The target was the centromere-binding protein ParB C-terminal domain-containing protein from Actinomycetes.

Target sequence: MTGHTPPQDVQHAAQRALSWIDEGKAGKGFTDTGRNRAKELAEGAEVPLEHIHKMRQYFARHTVDRDAEGFHHGENGYPTPGRVAWDAWGGDPGETWANREKFDDAD

Starting minibinder: SLREKFDKLLREYFSEYAIKVVRKLFEEYREILKLPPEEREKEEKKLYKKFEKKFKEKYGDDYEDVDLEKALKELREVYILIQ

Computed backbone of the complex, before any changes:
């Protein structure tokens, strides 16, 4: 499998999510599995194409989370569990990166 | 109210996308609660299996980010009291 290094802005989004998780701002019951996934992005570990496709699917499914009060900075209740999870998956930079055309084909 | 407690618990565990999926589960669960008690356990097991499969298909690998068993147990306990 070919690995791809996440861009620094993706790493920074995941680092922000880890900080929020450590502060207890992630959703109730947020797992070590989810935390470890974010940690790999935050550390710039190489990501296989299969996971990049999973990131695409995540962001597409969870677009509705953006509509909740508190998803965006400055809103009451920021950050929502949905925002913490969004950044744990790489955030807006991760969505942009995962959707680049170079990742459209199977490995 | 118990309904407000249920809604608060949903938001404590789940993002907005996941809440939509879980609410559909509890709509089906509501119908099972109308059955005679001796039939409920079997139908609940069927529903949980069906939900788990559908949840994985629709929620994808991110279902592992939430302790679903714990969440559903707590939600079920509150939901029964509402009915």
């Amino acid at each position: 499998m070919t690995g791809h290094t996440p861009p620094q802005d993706v790493q920074h989004a995941a680092q922000r999510a880890l900080s929020w998780i450590d502060e207890g701002k992630a959703g109730k019951g947020f797992t070590d599995t989810g935390r470890n996934r974010a940690k790999e992005l935050a550390e710039g570990a190489e990501v296989p194409l299969e996971h990049i496709h999973k990131m695409r699917q995540y962001f597409a499914r969870h677009t509705v989370d953006r509509d909740a009060e508190g998803f965006h900075h400055g809103e009451n209740g920021y950050p929502t569990p949905g925002r913490v999870a969004w950044d744990a998956w790489g955030g807006d930079p991760g969505e942009t990166w995962a959707n680049r055309e170079k990742f459209d084909d199977a490995d | 109210s118990l309904r407000e407690k249920f809604d608060k618990l949903l938001r404590e565990y789940f993002s907005e996308y996941a809440i939509k999926v879980v609410r559909k589960l509890f709509e089906e669960y509501r119908e099972i609660l109308k059955l005679p008690p001796e039939e409920r356990e079997k139908e609940e097991k069927k529903l949980y299996k069906k939900f788990e499969k559908k949840f994985k298909e629709k929620y994808g690998d991110d279902y592992e980010d939430v302790d679903l068993e714990k969440a559903l147990k707590e939600l079920r306990e509150v939901y029964i009291l509402i009915q």

Every structure and every verdict on binding here came from computation rather than experiment.

## Design 1: positions 12 and 13

With arginine in place of Glu12 and glutamine in place of Tyr13, the minibinder was expected to be a far weaker binder than the start. Glu12 had made a backbone-to-backbone hydrogen bond with target Lys28, while Tyr13 lay against Lys28 and Gly29. No reliable bound arrangement emerged, and the two replacements' effects could not be separated.

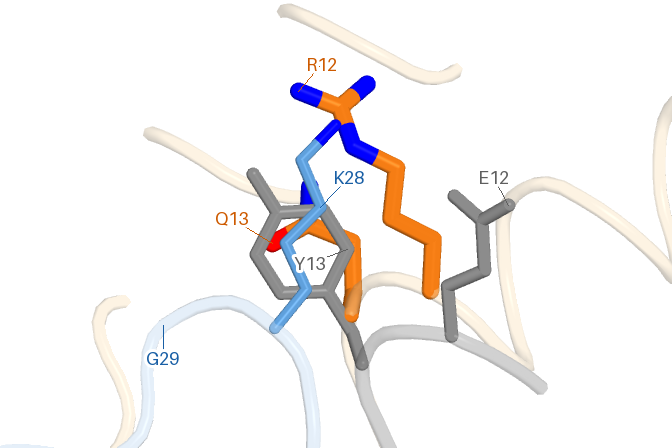
Arginine in place of Glu12 and glutamine in place of Tyr13, overlaid on the earlier pose, with old side chains gray, new ones orange, and target Lys28 and Gly29 blue. Dashes in these pictures mark polar contacts in a single prediction; the text follows the consensus of the predictions, so the two can differ.

## Design 2: position 60

Proline in place of Gly60 was expected to make a much weaker binder. The glycine had only grazed target Arg61, so lost contact hardly explained why the variant could not be placed with confidence.

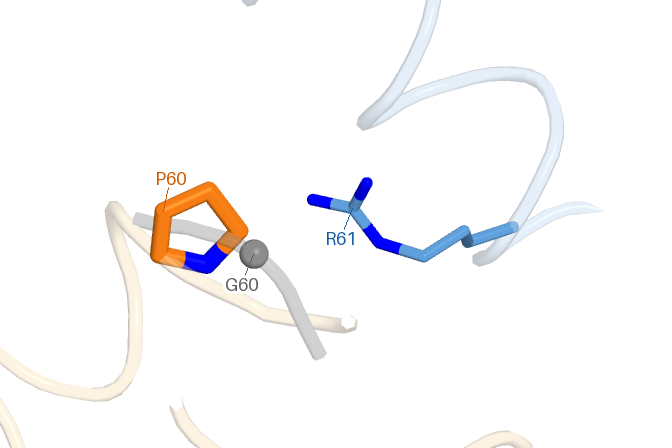
Proline in place of Gly60, overlaid beside target Arg61.

## Design 3: position 16

Tyrosine in place of Glu16 was expected to give a far weaker binder. Glu16 had rested against target Asp65 and Ala68, with a backbone hydrogen bond to the former. The pose became uncertain, perhaps because the ring fitted poorly there.

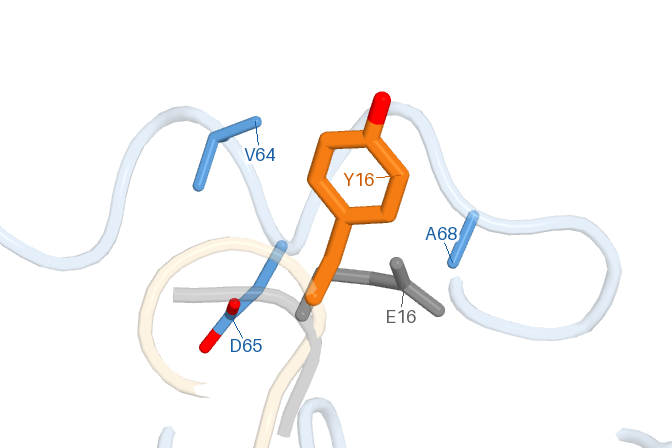
Tyrosine in place of Glu16, overlaid near target Val64, Asp65 and Ala68.

## Design 4: position 64

With aspartate in place of Glu64, a weaker binder was expected, and the start remained the working design. Glu64 had formed a salt bridge with target Arg37 and a backbone hydrogen bond with Thr31. Aspartate kept the charge but gave no dependable pose, suggesting that reach mattered.

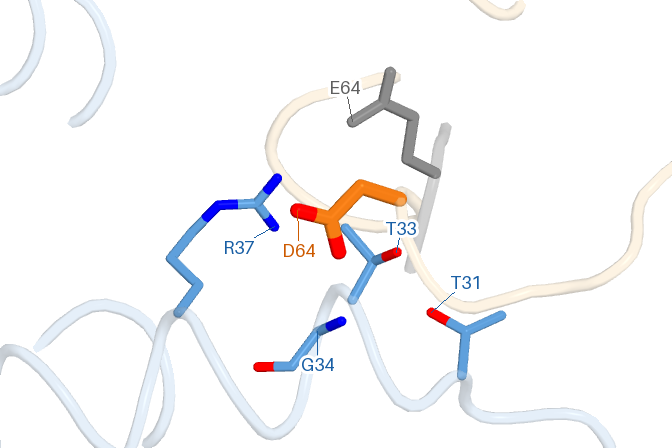
Aspartate in place of Glu64, overlaid near target Thr31 and Arg37.

## Design 5: positions 17 and 18

Alanine in place of Tyr17, together with leucine in place of Ala18, was expected to make a far stronger binder. This became the working design.

Tyr17 had leaned on target Arg61, His62 and Val64. Ala17 retained the His62 contact and the backbone hydrogen bond to target Asp65, while Leu18 reached His62 from a previously unengaged position. Elsewhere, binder Asp67 settled against target Gly29, and binder Lys58 lost its backbone bond to target Arg61. Moving the bulk along the helix may have improved the fit around His62, though neither replacement was tested alone.

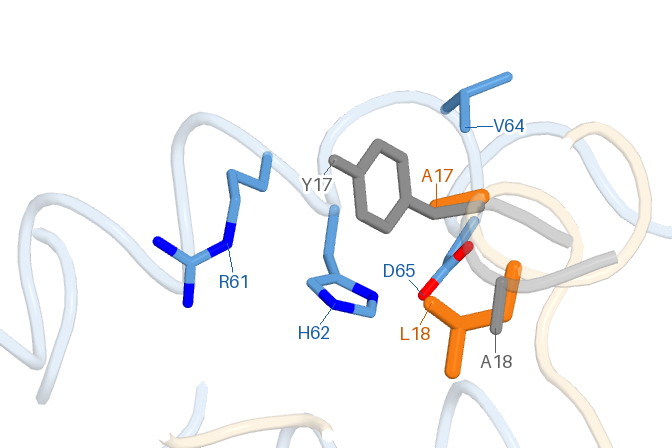
Alanine in place of Tyr17 and leucine in place of Ala18, with target Arg61, His62, Val64 and Asp65.

## Design 6: positions 61 and 64

The design with glutamate in place of Asp61 and glycine in place of Glu64 was expected to be a weaker binder than the working design. Neither new residue held a steady contact, so the salt bridges to target Lys54 and Arg37 disappeared. Binder Leu18 also left target His62. Modest gains at binder Lys58 and Tyr59 apparently did not compensate.

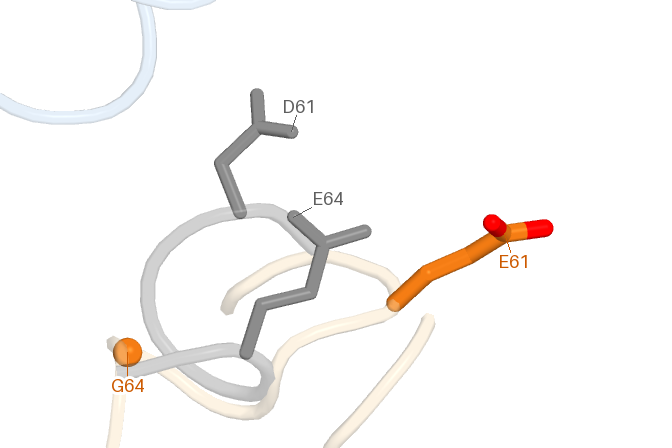
Glutamate in place of Asp61 and glycine in place of Glu64, with the earlier binder overlaid on the new pose.

## Design 7: positions 12 and 58

Tyrosine in place of Glu12 and glutamine in place of Lys58 were expected to yield a much weaker binder. Glu12 had bonded to the backbone of target Lys28, whereas Lys58 only brushed target Arg61. Without a trustworthy pose, the cause stayed unresolved.

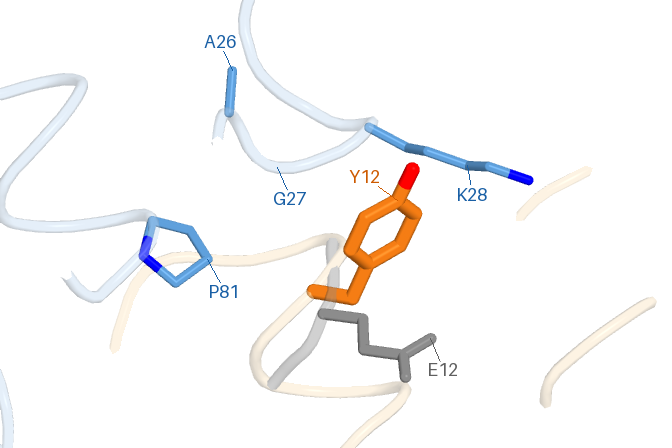
Tyrosine in place of Glu12, near target Gly27, Lys28 and Pro81.

## Design 8: position 60

Proline in place of Gly60, now alongside Ala17 and Leu18, was expected to make a stronger binder and was carried forward. Neither residue at position 60 touched the target steadily. Binder Asp61 gained a salt bridge to target Arg61, while packing against target Lys54 and Tyr58 was lost. Proline may have stiffened the start of its helix in a way that suited this sequence but not the starting one.

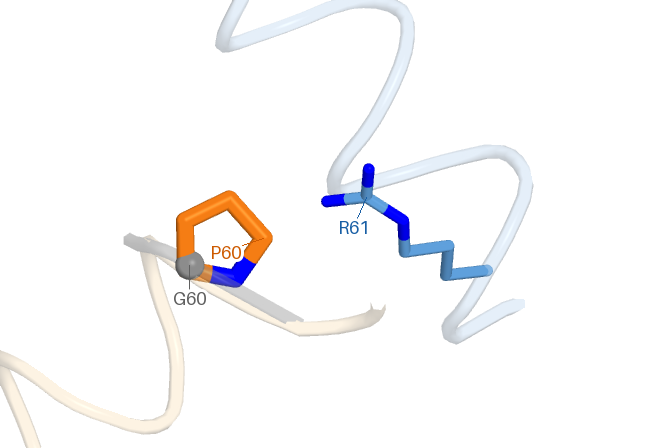
Proline in place of Gly60, beside target Arg61.

## Design 9: position 65

With phenylalanine in place of the binder's Asp65, a weaker binder was expected. The ring lay against target Phe30, Gly34, Arg37 and Trp89, and the backbone bond to Thr31 survived. That packing apparently could not repay the loss of aspartate's salt bridge to Arg37 and hydrogen bond to Trp89.

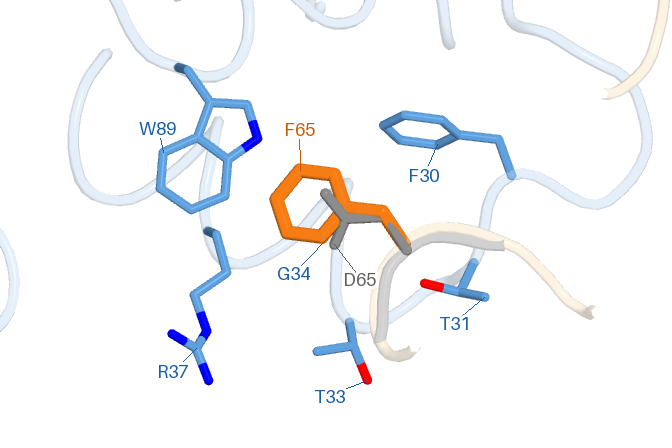
Phenylalanine in place of Asp65, among target Phe30, Gly34, Arg37 and Trp89.

## Design 10: position 62

Histidine in place of Asp62 was expected to produce a far weaker binder. The aspartate had touched and hydrogen-bonded to target His62. No convincing complex emerged, possibly because a larger, mostly neutral ring could not stand in for the small carboxylate.

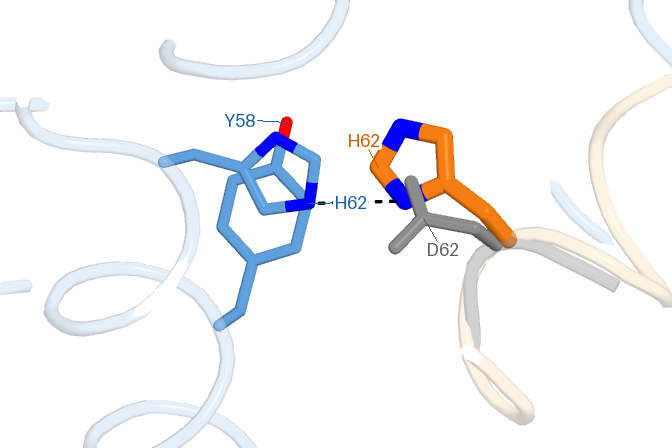
Histidine in place of Asp62, near target Tyr58 and His62.

## Design 11: position 66

Proline in place of Val66 was expected to give a much weaker binder. Valine had only skimmed target Gly29 and Thr31, but its neighbours bonded to their backbones. Proline may have distorted this loop, although the pose was too uncertain to tell.

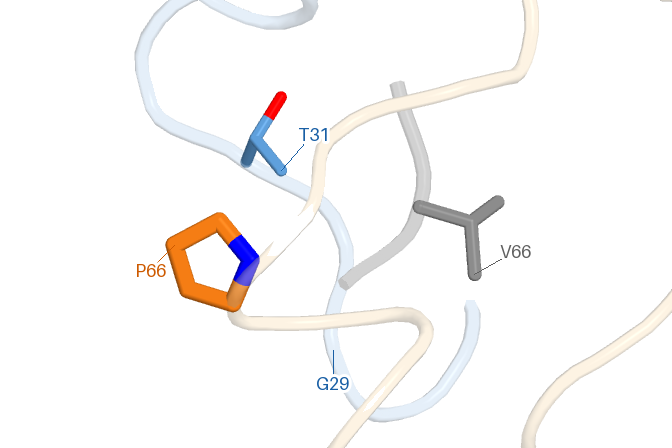
Proline in place of Val66, overlaid near target Gly29 and Thr31.

## Design 12: position 12

Arginine in place of Glu12, this time alone, was expected to make a far weaker binder. No reliable pose remained. Glutamate's bond to target Lys28 had used only backbone atoms and did not explain this, though a positive charge near that lysine may have been unfavorable.

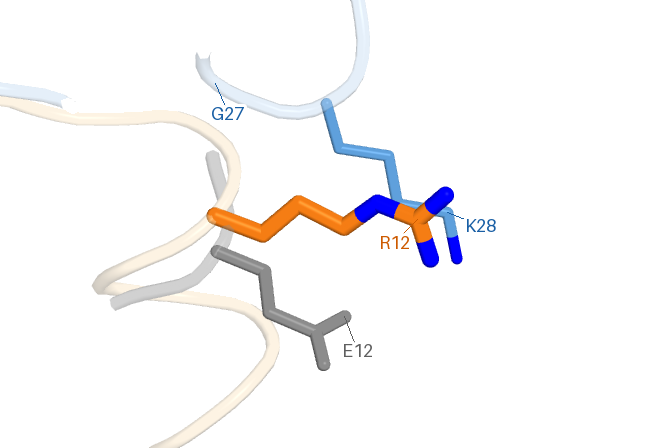
Arginine in place of Glu12, overlaid beside target Gly27 and Lys28.

## Design 13: position 67

With glutamate in place of Asp67, the design was expected to be a much weaker binder. Glutamate still touched target Gly29 but lost the backbone hydrogen bond to it. The binder also lost a salt bridge to target Arg61 and a hydrogen bond to Trp89, suggesting that the longer side chain shifted the loop.

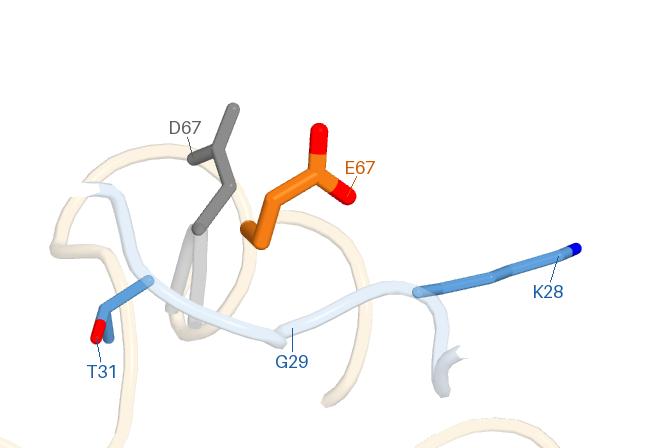
Glutamate in place of Asp67, near target Lys28, Gly29 and Thr31.

## Design 14: positions 59 and 65

Alanine in place of Tyr59 plus serine in place of Asp65 was expected to give a far weaker binder. Ala59 still met target Arg61. Ser65 kept the backbone bond to target Thr31 but lost the links to Arg37 and Trp89, a plausible cause that the paired replacements could not establish.

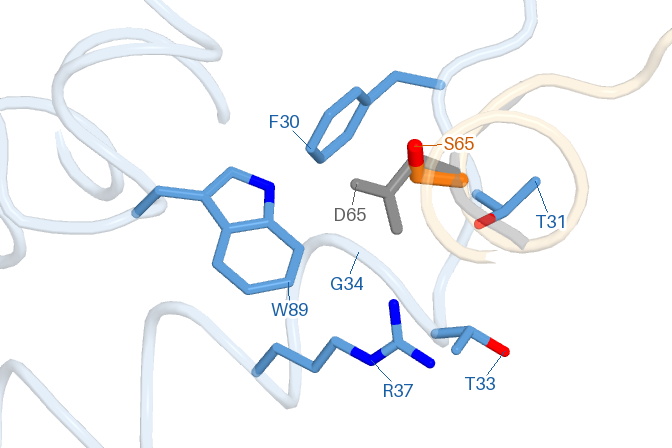
Serine in place of Asp65, near target Thr31, Arg37 and Trp89.

## Design 15: position 64

For threonine in place of Glu64, the expectation was a much weaker binder. Short and uncharged, threonine scarcely reached target Thr31 and Thr33, giving up both the Arg37 salt bridge and the Thr31 hydrogen bond. Like aspartate earlier, it pointed to a need for a long acidic side chain.

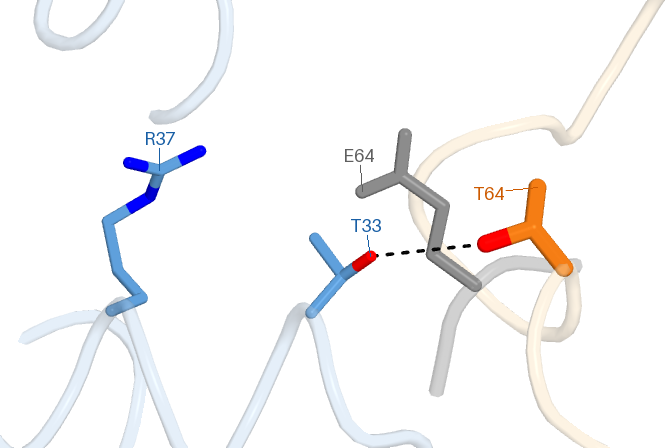
Threonine in place of Glu64, near target Thr33 and Arg37.

## Design 16: position 17

Aspartate in place of Ala17 was expected to make a far weaker binder. Alanine had sat against target His62 with a backbone hydrogen bond to target Asp65. The variant found no credible pose, perhaps because the two aspartates repelled each other.

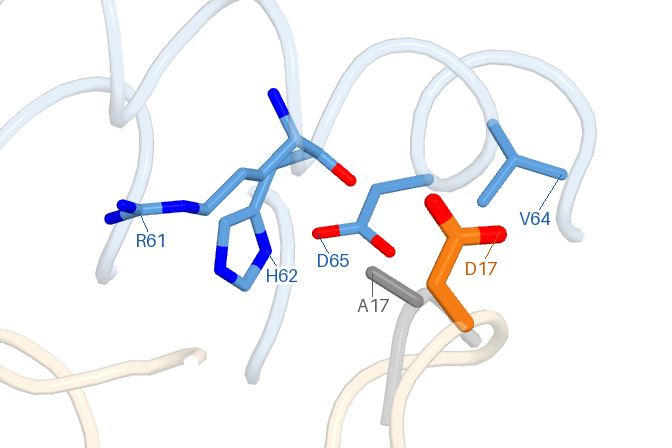
Aspartate in place of Ala17, overlaid near target His62 and Asp65.

## Design 17: position 59

With phenylalanine in place of Tyr59, the design was expected to be a stronger binder and became the working design. Both rings rested on target Arg61. Binder Asp65 gained a further backbone hydrogen bond to target Thr31 and packing against Gly34, while the salt bridge to target Arg61 and some packing on His62 and Ala68 disappeared. Removing the hydroxyl may therefore have helped indirectly, by letting the binder settle differently.

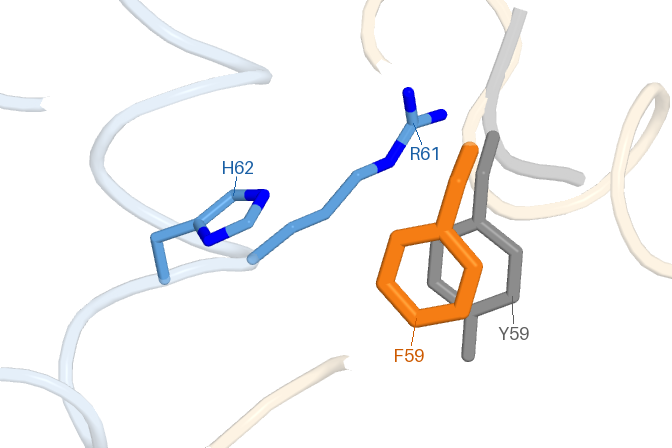
Phenylalanine in place of Tyr59, beside target Arg61 and His62.

## Design 18: position 65

Glutamate in place of the binder's Asp65 was expected to give a comparable binder and was not adopted. It kept the backbone pairing with target Thr31, the Arg37 salt bridge and the Trp89 hydrogen bond, trading other bonds to Thr31 and Gly34 for packing on Trp89. Here the carboxylate seemed to matter more than length.

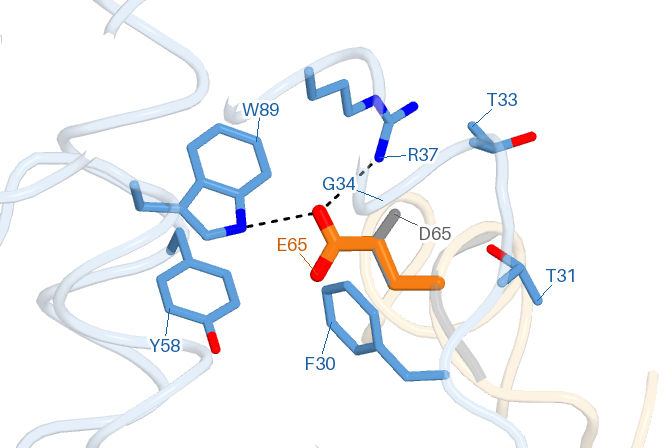
Glutamate in place of Asp65, among target Thr31, Gly34, Arg37 and Trp89.

## What the predictions favored

Design 17 was the best overall, carrying Ala17, Leu18, Phe59 and Pro60. It was expected to be a far stronger binder than the start, and its interface was modelled with confidence.

Final sequence: SLREKFDKLLREYFSEALIKVVRKLFEEYREILKLPPEEREKEEKKLYKKFEKKFKEKFPDDYEDVDLEKALKELREVYILIQ

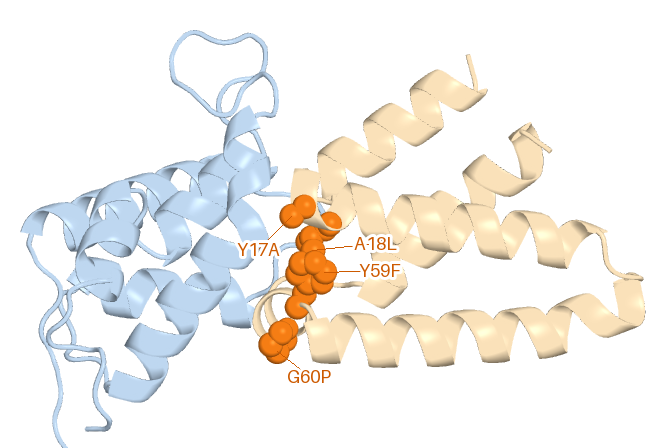
The final complex, with the target pale blue, the binder pale orange and side chains that differ from the start as orange spheres.

The predictions favored an acidic binder patch: Asp62 for target His62, a full-length Glu64 for Arg37, and either aspartate or glutamate at 65 for Arg37 and Trp89. Binder Glu12, Asp67 and Asp65 paired with the backbone of target Lys28, Gly29 and Thr31, respectively, supported by packing from binder Tyr13 and a salt bridge from binder Glu74 to Lys28.

Around target Arg61 and His62, they favored nonpolar binder residues: a small Ala17 paired with a larger Leu18, phenylalanine at 59, and proline at 60 once that pair was present. Replacements to avoid in the binder were arginine at 12, tyrosine at 16, aspartate at 17, proline at 66, a shorter acid at 64, a longer one at 67, and loss of the carboxylate at 62, 64 or 65.